Side-chain replacements in a minibinder against RaiA

The target is the ribosome-associated translation inhibitor RaiA from the Parcubacteria group.

Target sequence: MNITISAKDFDLTPSIKEYVEEKLGKLERFSKNILRIGVELDVDHSAHQGLIHRIEVWAYMPGKTLQAGLKAEHMREAIDLVYPKIERQIVDHERKTRDRQRGTRV

Starting binder: MEITPEGAEAFAAVFPESDDLADAARRARASGSVSDYDYRILIQYYLAYVPDGDADPDRFSAEQIEVLERVDRRFRARYGDGFREEFR

Structure prediction before any mutation:
Amino acid sequence: MNITISAKDFDLTPSIKEYVEEKLGKLERFSKNILRIGVELDVDHSAHQGLIHRIEVWAYMPGKTLQAGLKAEHMREAIDLVYPKIERQIVDHERKTRDRQRGTRV
Amino acid sequence: MEITPEGAEAFAAVFPESDDLADAARRARASGSVSDYDYRILIQYYLAYVPDGDADPDRFSAEQIEVLERVDRRFRARYGDGFREEFR
């Protein structure tokens, strides 16, 4: 799977990079149509509360880009917690694509 | 009222495609409780499946719905009725 990672005000260490790739690589189980995964890692400068690490994930699918994001106290937590959000969107998109293809033939 | 290791295992069992739910259940069994972090894992999966609070019977089996309703009650007991907005 092709995964691209960008970091803004966050230090992208090799261990975080490997963790993102390992975690999001599992999304292949839910679709063979994922063209690319884009990831942005950041620190929220507007707050010093316990939820300052931000992740955004884009799943590039044929005909649509799906997006999910959230904040957490630690970047590894943010990575773990965003996974079910993007997984659900991929699953829903695959179902809608099958239904729309059948429906448009009528 | 807390989600027990048995409760985490029940959640994982009805969604066997999720390695994260299985791992959270395994950690809970090994330690004897569901950690705060694993609670966040469980709640994010719950919110992904049931974003509006109503499990769709066209998407989920009766067994899955029963478990989703059970964990919803546990999340409300632990985090209050506003937990959906807190963890959205």

All structures and binding changes here are computer predictions, with no lab measurement behind them.

The first trial is Ala48→His, in the binder's third helix, where the alanine rests against the target's Pro84 and Arg88. The predicted effect is strongly negative, and the starting binder remains the working design. The variant cannot be placed on the target with confidence. A plausible reason is that a ring is too bulky where a methyl group fits against the target helix.

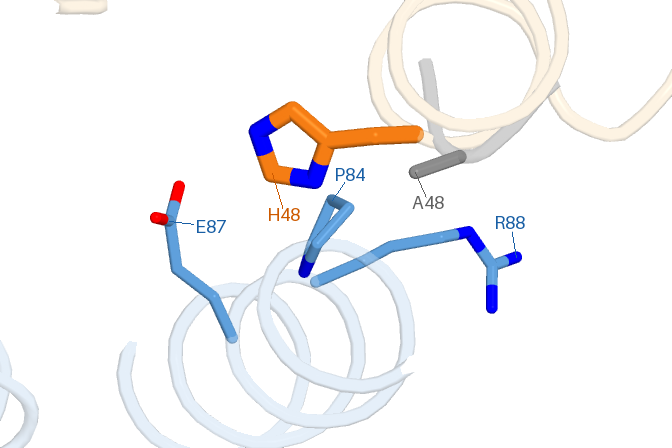
Ala48→His near the target's Pro84, Glu87 and Arg88, with the old side chain gray, the new one orange and target residues blue. These views use one predicted model apiece and draw its polar contacts as dashes; the description keeps to bonds found in a majority of the models.

Trial 2 makes Ile43→Leu + Gln44→His in the same helix. Ile43 has no lasting contact with the target, while Gln44 lies against its Leu81. Predicted affinity is higher, and both replacements are kept. His44 still meets Leu81, perhaps offering it a flatter surface, and Leu43 makes no regular contact. Elsewhere, the binder's Arg40, Tyr49 and Phe60 gain, respectively, a salt bridge to the target's Glu77, a hydrogen bond to Glu87 and contact with Arg88, while some nonpolar contacts drop out. The new polar pairs may explain the gain, but neither replacement can be credited alone.

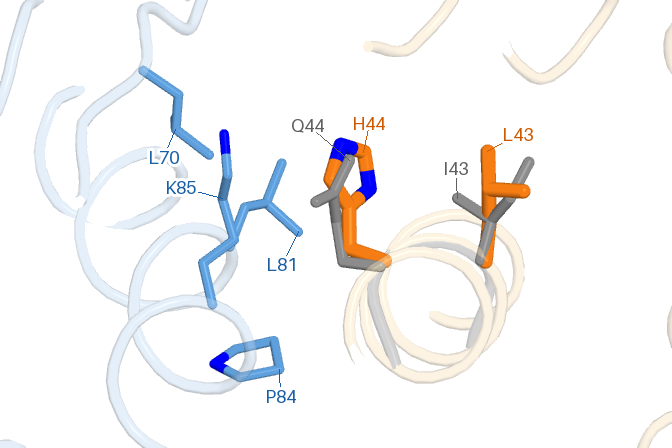
Ile43→Leu + Gln44→His, with the target's Leu70, Leu81, Pro84 and Lys85.

Trial 3 combines Pro57→Glu + Val71→Phe + Glu86→Arg, in a binder loop, the fourth helix and the fifth helix. None of the old residues consistently touches the target. The predicted effect is positive, so all three join the working design. The new residues make no consistent contact either, which leaves the gain unexplained by the interface.

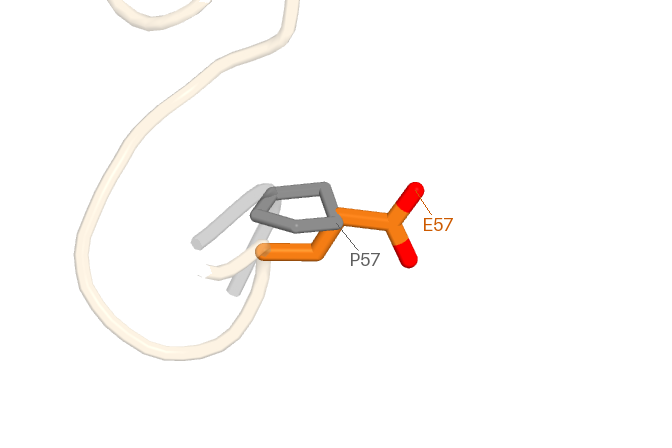
Pro57→Glu, with no target residue near enough to draw.

Trial 4 is Phe15→Gly, at a binder loop residue that only grazes the target's Arg88. Predicted affinity is much lower, and the phenylalanine stays. No reliable arrangement of the complex emerges. So faint a contact hardly accounts for that. The ring may instead support the binder's own fold, whereas glycine would leave a cavity and a looser backbone.

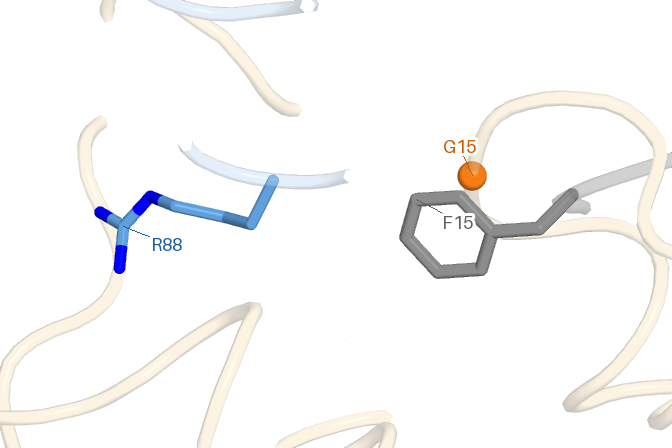
Phe15→Gly beside the target's Arg88.

Trial 5 makes Glu17→His in the same loop. The glutamate touches the target's Phe30 and forms a backbone hydrogen bond with its Arg29. This has a positive predicted effect, and His17 is carried forward. It keeps the Phe30 contact but loses the hydrogen bond. Farther away, the binder's Tyr45 gains a hydrogen bond to the target's Glu87, and Ala48 a backbone hydrogen bond to Arg88. Binder Ala48 and Phe60 lose their contacts with target Lys85 and Arg88, respectively. The benefit may come from a small shift in how the whole binder sits.

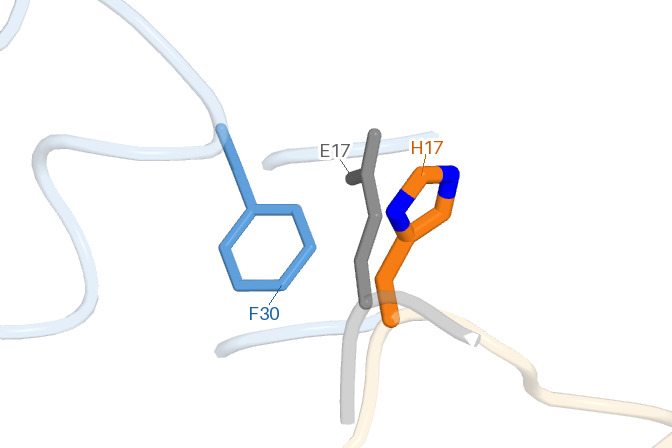
Glu17→His next to the target's Phe30.

Trial 6 pairs Ala48→Arg + Asp56→Glu. Ala48 contacts the target's Pro84 and has that backbone bond to Arg88, while Asp56, in a loop, forms a salt bridge with the target's Arg95. Predicted affinity comes out far lower, and neither is adopted. Glu56 now pairs with both Arg88 and Arg95. Arg48 keeps the backbone bond and lies against the target's Pro84, Lys85 and Arg88, putting its positive charge near that of Lys85. Crowding at position 48, compounded by repulsion, is a reasonable suspect, though the two changes are not separated.

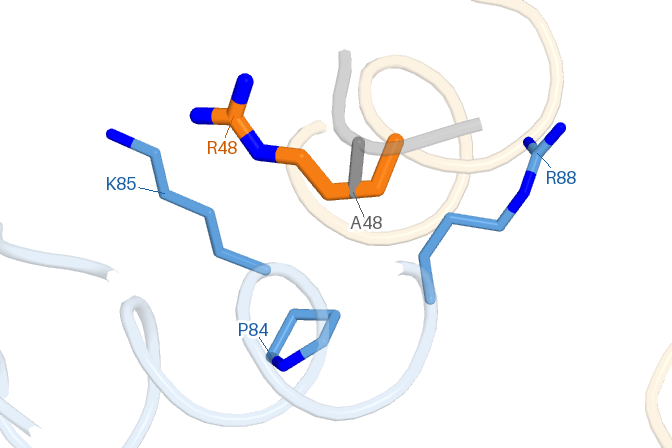
Ala48→Arg among the target's Pro84, Lys85 and Arg88.

Trial 7 is Arg40→Leu + Tyr49→Lys + Arg59→Lys. Arg40 pairs with the target's Glu77 and touches Leu81. Tyr49, also in the third helix, hydrogen-bonds to the target's Glu87 and leans on Arg88. Arg59, in a loop, pairs with the target's Asp92 while sitting near the like charges of Arg88 and Arg95. The predicted effect is large and negative, so the working design stands. Leu40 only brushes Leu81, Lys59 has no regular partner, and Lys49 forms a salt bridge with Glu87. The binder's Pro51 picks up contact with Arg88, but His17 loses Phe30 and Tyr45 loses its hydrogen bond. The new ion pair apparently cannot make up for these scattered losses.

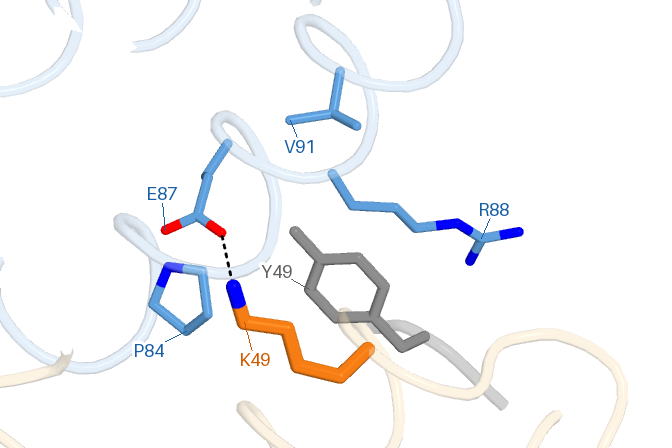
Tyr49→Lys with the target's Pro84, Glu87, Arg88 and Val91.

Trial 8 tests Tyr49→Asp alone, replacing the side chain that links the target's Glu87 and Arg88. Predicted affinity is lower, and tyrosine is retained. Asp49 forms a salt bridge with Arg88, but three other binder links vanish: Tyr45 to Glu87, Ala48 to Arg88 and Arg59 to Asp92. Tyrosine's ring and hydroxyl seem to hold this region in place better than one short, charged side chain can.

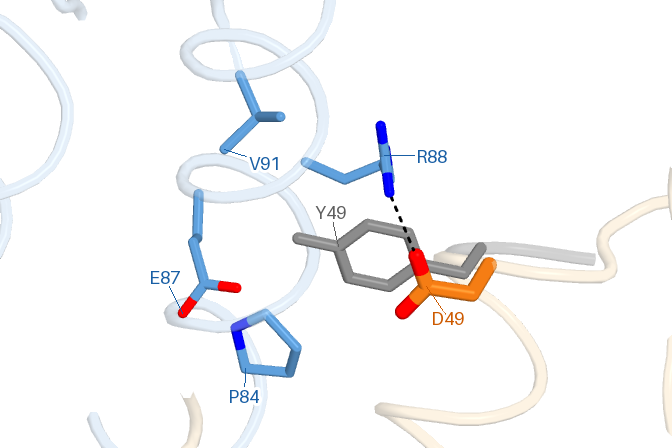
Tyr49→Asp facing the target's Glu87 and Arg88, with Pro84 and Val91 nearby.

Trial 9 brings His17→Asp + His44→Tyr + Glu69→Arg. The histidines touch the target's Phe30 and Leu81, respectively, and Glu69 in the fourth helix has no stable target contact. Predicted affinity is about level, and the working design is left alone. Asp17 keeps Phe30 and restores the backbone bond to Arg29, Tyr44 reaches the target's Leu70 as well as Leu81, and Arg69 finds no partner. Unless the effects cancel, position 17 does not strictly need a ring or a neutral side chain.

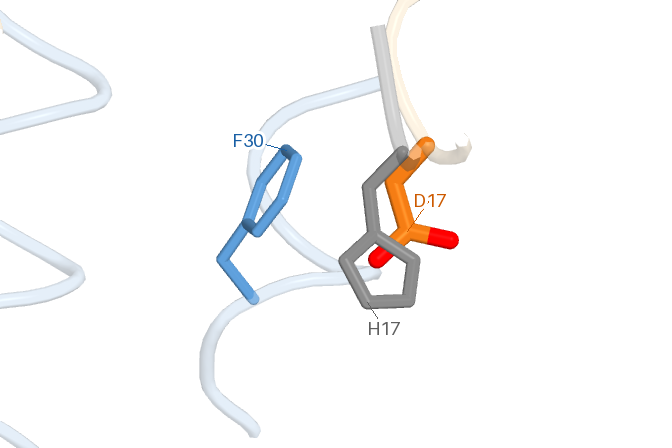
His17→Asp beside the target's Phe30.

Trial 10 makes Tyr37→Phe + Tyr49→His. Tyr37, in the third helix, lies against the target's Glu77 and hydrogen-bonds to Asp80, while Tyr49 engages Glu87 and Arg88. A strongly negative predicted effect rules the pair out. The modelling gives no dependable binding position. Both replacements remove a hydroxyl that can donate a hydrogen bond to a target carboxylate, and either or both could be responsible.

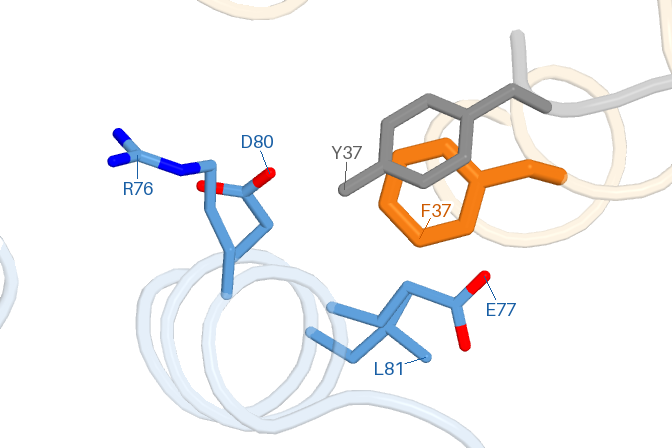
Tyr37→Phe with the target's Arg76, Glu77, Asp80 and Leu81.

Trial 11 is Tyr37→Lys + Ile41→Ala + Tyr49→Pro. It changes the same two tyrosines, with their bonds to the target's Asp80 and Glu87, plus an isoleucine that lightly touches Asp80 and Leu81. Predicted affinity is far lower, and none is kept. Where this variant would sit is uncertain. It gives up two rings and a branched hydrophobic side chain, and proline may also distort the helix, so no single cause stands out.

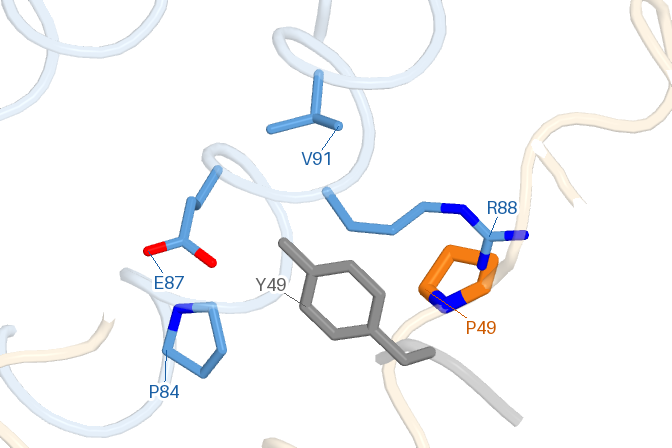
Tyr49→Pro, overlaid on the working design's pose, with the target's Pro84, Glu87, Arg88 and Val91.

Trial 12 combines Asp19→Tyr + Arg40→Gln + Ala48→Gln. Asp19, in the second helix, forms salt bridges with the target's Lys26 and Arg29. Arg40 engages the target's Glu77 and Leu81, and Ala48 its Pro84 and Arg88. The predicted effect is heavily negative, and the set is dropped. Tyr19 lies against Arg29 and hydrogen-bonds to it, while Gln40 scarcely reaches Leu81. Gln48 touches Pro84, Lys85 and Arg88 but lacks the backbone bond. Lost charge pairing and added bulk at position 48 could both contribute.

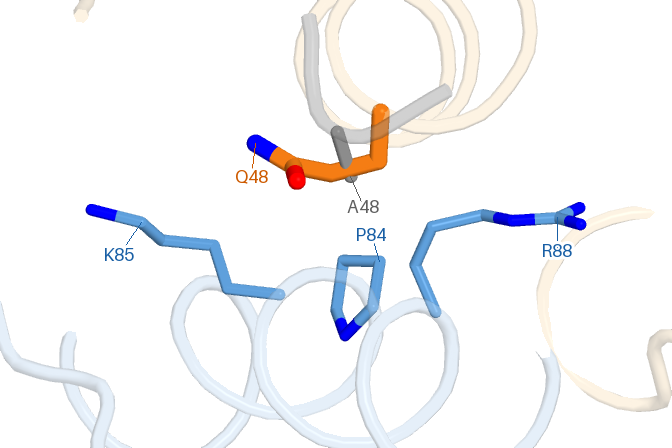
Ala48→Gln near the target's Pro84, Lys85 and Arg88.

Trial 13 takes His44→Tyr by itself, at the binder residue resting on the target's Leu81. The predicted effect is essentially neutral, so histidine stays. Tyr44 again extends to the target's Leu70, and the binder's Arg59 gains contact with Arg95. This hydrophobic patch seems to accept either ring without rewarding the larger one.

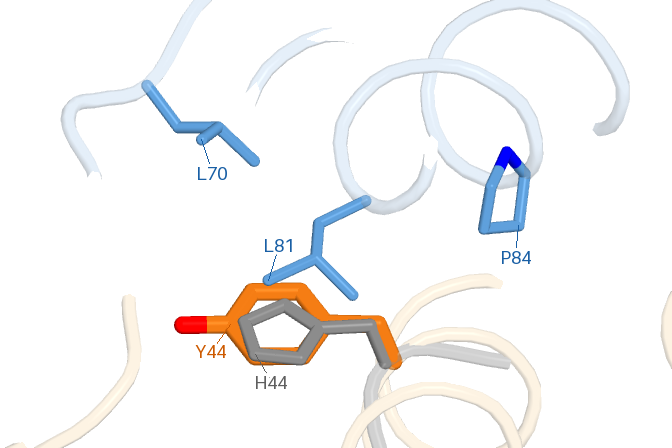
His44→Tyr with the target's Leu70, Leu81 and Pro84.

Trial 14 isolates Tyr49→His, replacing the tyrosine that bonds to the target's Glu87 and contacts Arg88. Predicted affinity ends up much lower, leaving the working design unchanged. His49 still touches Arg88 but makes no bond to Glu87, probably because it is too short. The binder's Tyr45 also loses its bond to Glu87, and Arg59 its salt bridge to Asp92. This replacement alone could therefore account for the large predicted drop in trial 10.

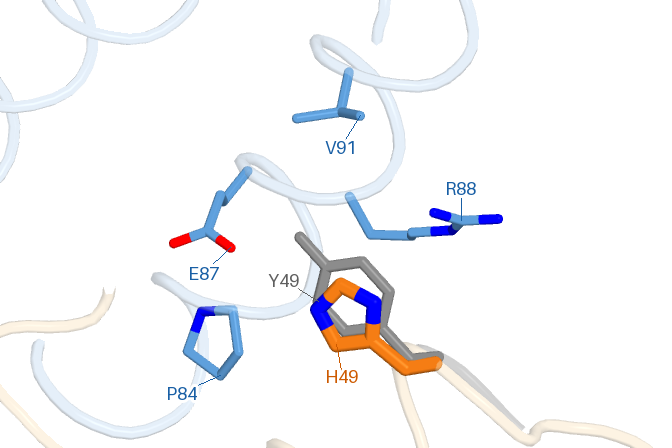
Tyr49→His alongside the target's Pro84, Glu87, Arg88 and Val91.

Trial 15 is Tyr49→Arg, again where the tyrosine spans the target's Glu87 and Arg88. Here the predicted effect is sharply negative, and Tyr49 remains. Arg49 forms a salt bridge with Glu87 but gives up contact with Arg88. The binder's Arg40 adds contact with Glu77, while His17 loses Phe30 and Tyr45 loses its hydrogen bond. Together with aspartate and histidine, this suggests that serving just one of the two target residues is not enough.

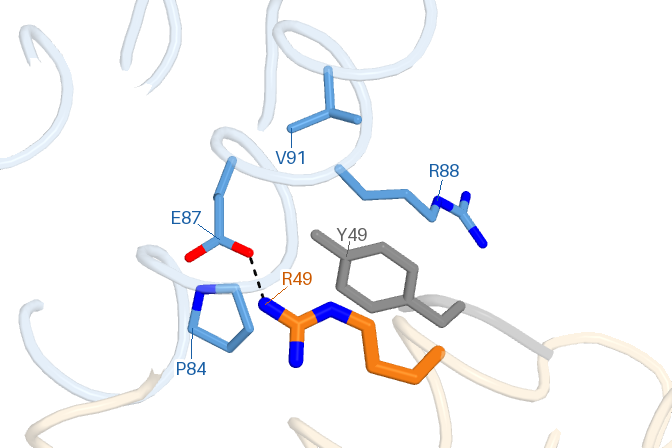
Tyr49→Arg with the target's Pro84, Glu87, Arg88 and Val91.

Trial 16 makes His17→Tyr + Tyr49→Asp + Asp56→Trp. The old residues engage the target's Phe30, its Glu87 and Arg88, and its Arg95, respectively. Predicted affinity is far lower, and all three are discarded. No trustworthy complex is obtained. Asp49 was already unfavorable alone, and losing the Arg95 salt bridge or enlarging the two loop residues may add to the cost.

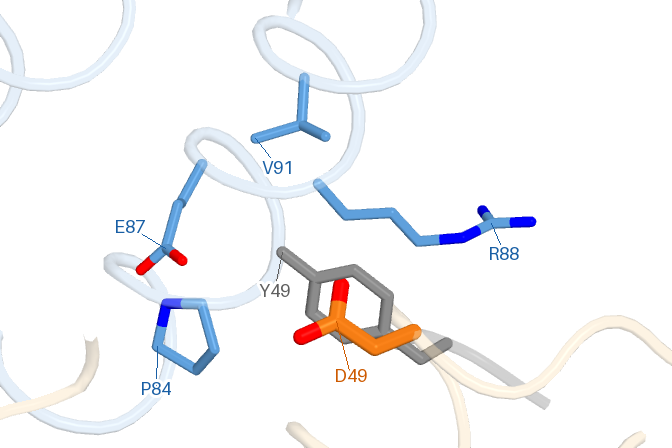
Tyr49→Asp near the target's Pro84, Glu87, Arg88 and Val91.

The best design overall is the one from trial 5, carrying Glu17→His + Ile43→Leu + Gln44→His + Pro57→Glu + Val71→Phe + Glu86→Arg. Its predicted affinity is much higher than the starting binder's, and its interface is modelled with confidence.

Final binder: MEITPEGAEAFAAVFPHSDDLADAARRARASGSVSDYDYRILLHYYLAYVPDGDADEDRFSAEQIEVLERFDRRFRARYGDGFRERFR

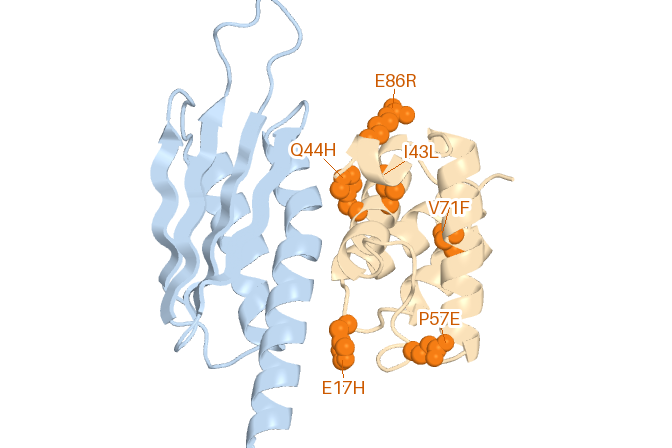
The whole final complex, with the target pale blue, the binder pale orange and side chains that differ from the start as orange spheres.

The predictions favor a binder whose third helix follows the target from Glu77 to Arg88. The clearest preference is for tyrosine at binder position 49, bonding to the target's Glu87 and resting on Arg88, with Tyr45 also bonding to Glu87. Position 48 appears to need a small residue against the target's Pro84, and position 44 accepts histidine or tyrosine over Leu81. Binder Tyr37 and Arg40 supply a hydrogen-bond donor for the target's Asp80 and a positive charge for Glu77, though neither is changed on its own.

Around this core, the favored design sets His17 against the target's Phe30 and matches charges: binder Asp19 with target Lys26 and Arg29, Asp20 with Lys23, Asp56 with Arg95, and Arg59 with Asp92. The predictions argue against adding bulk at position 48, stripping Phe15 down to glycine, or trading Tyr49 for a shorter or charged side chain, even one that makes a new salt bridge.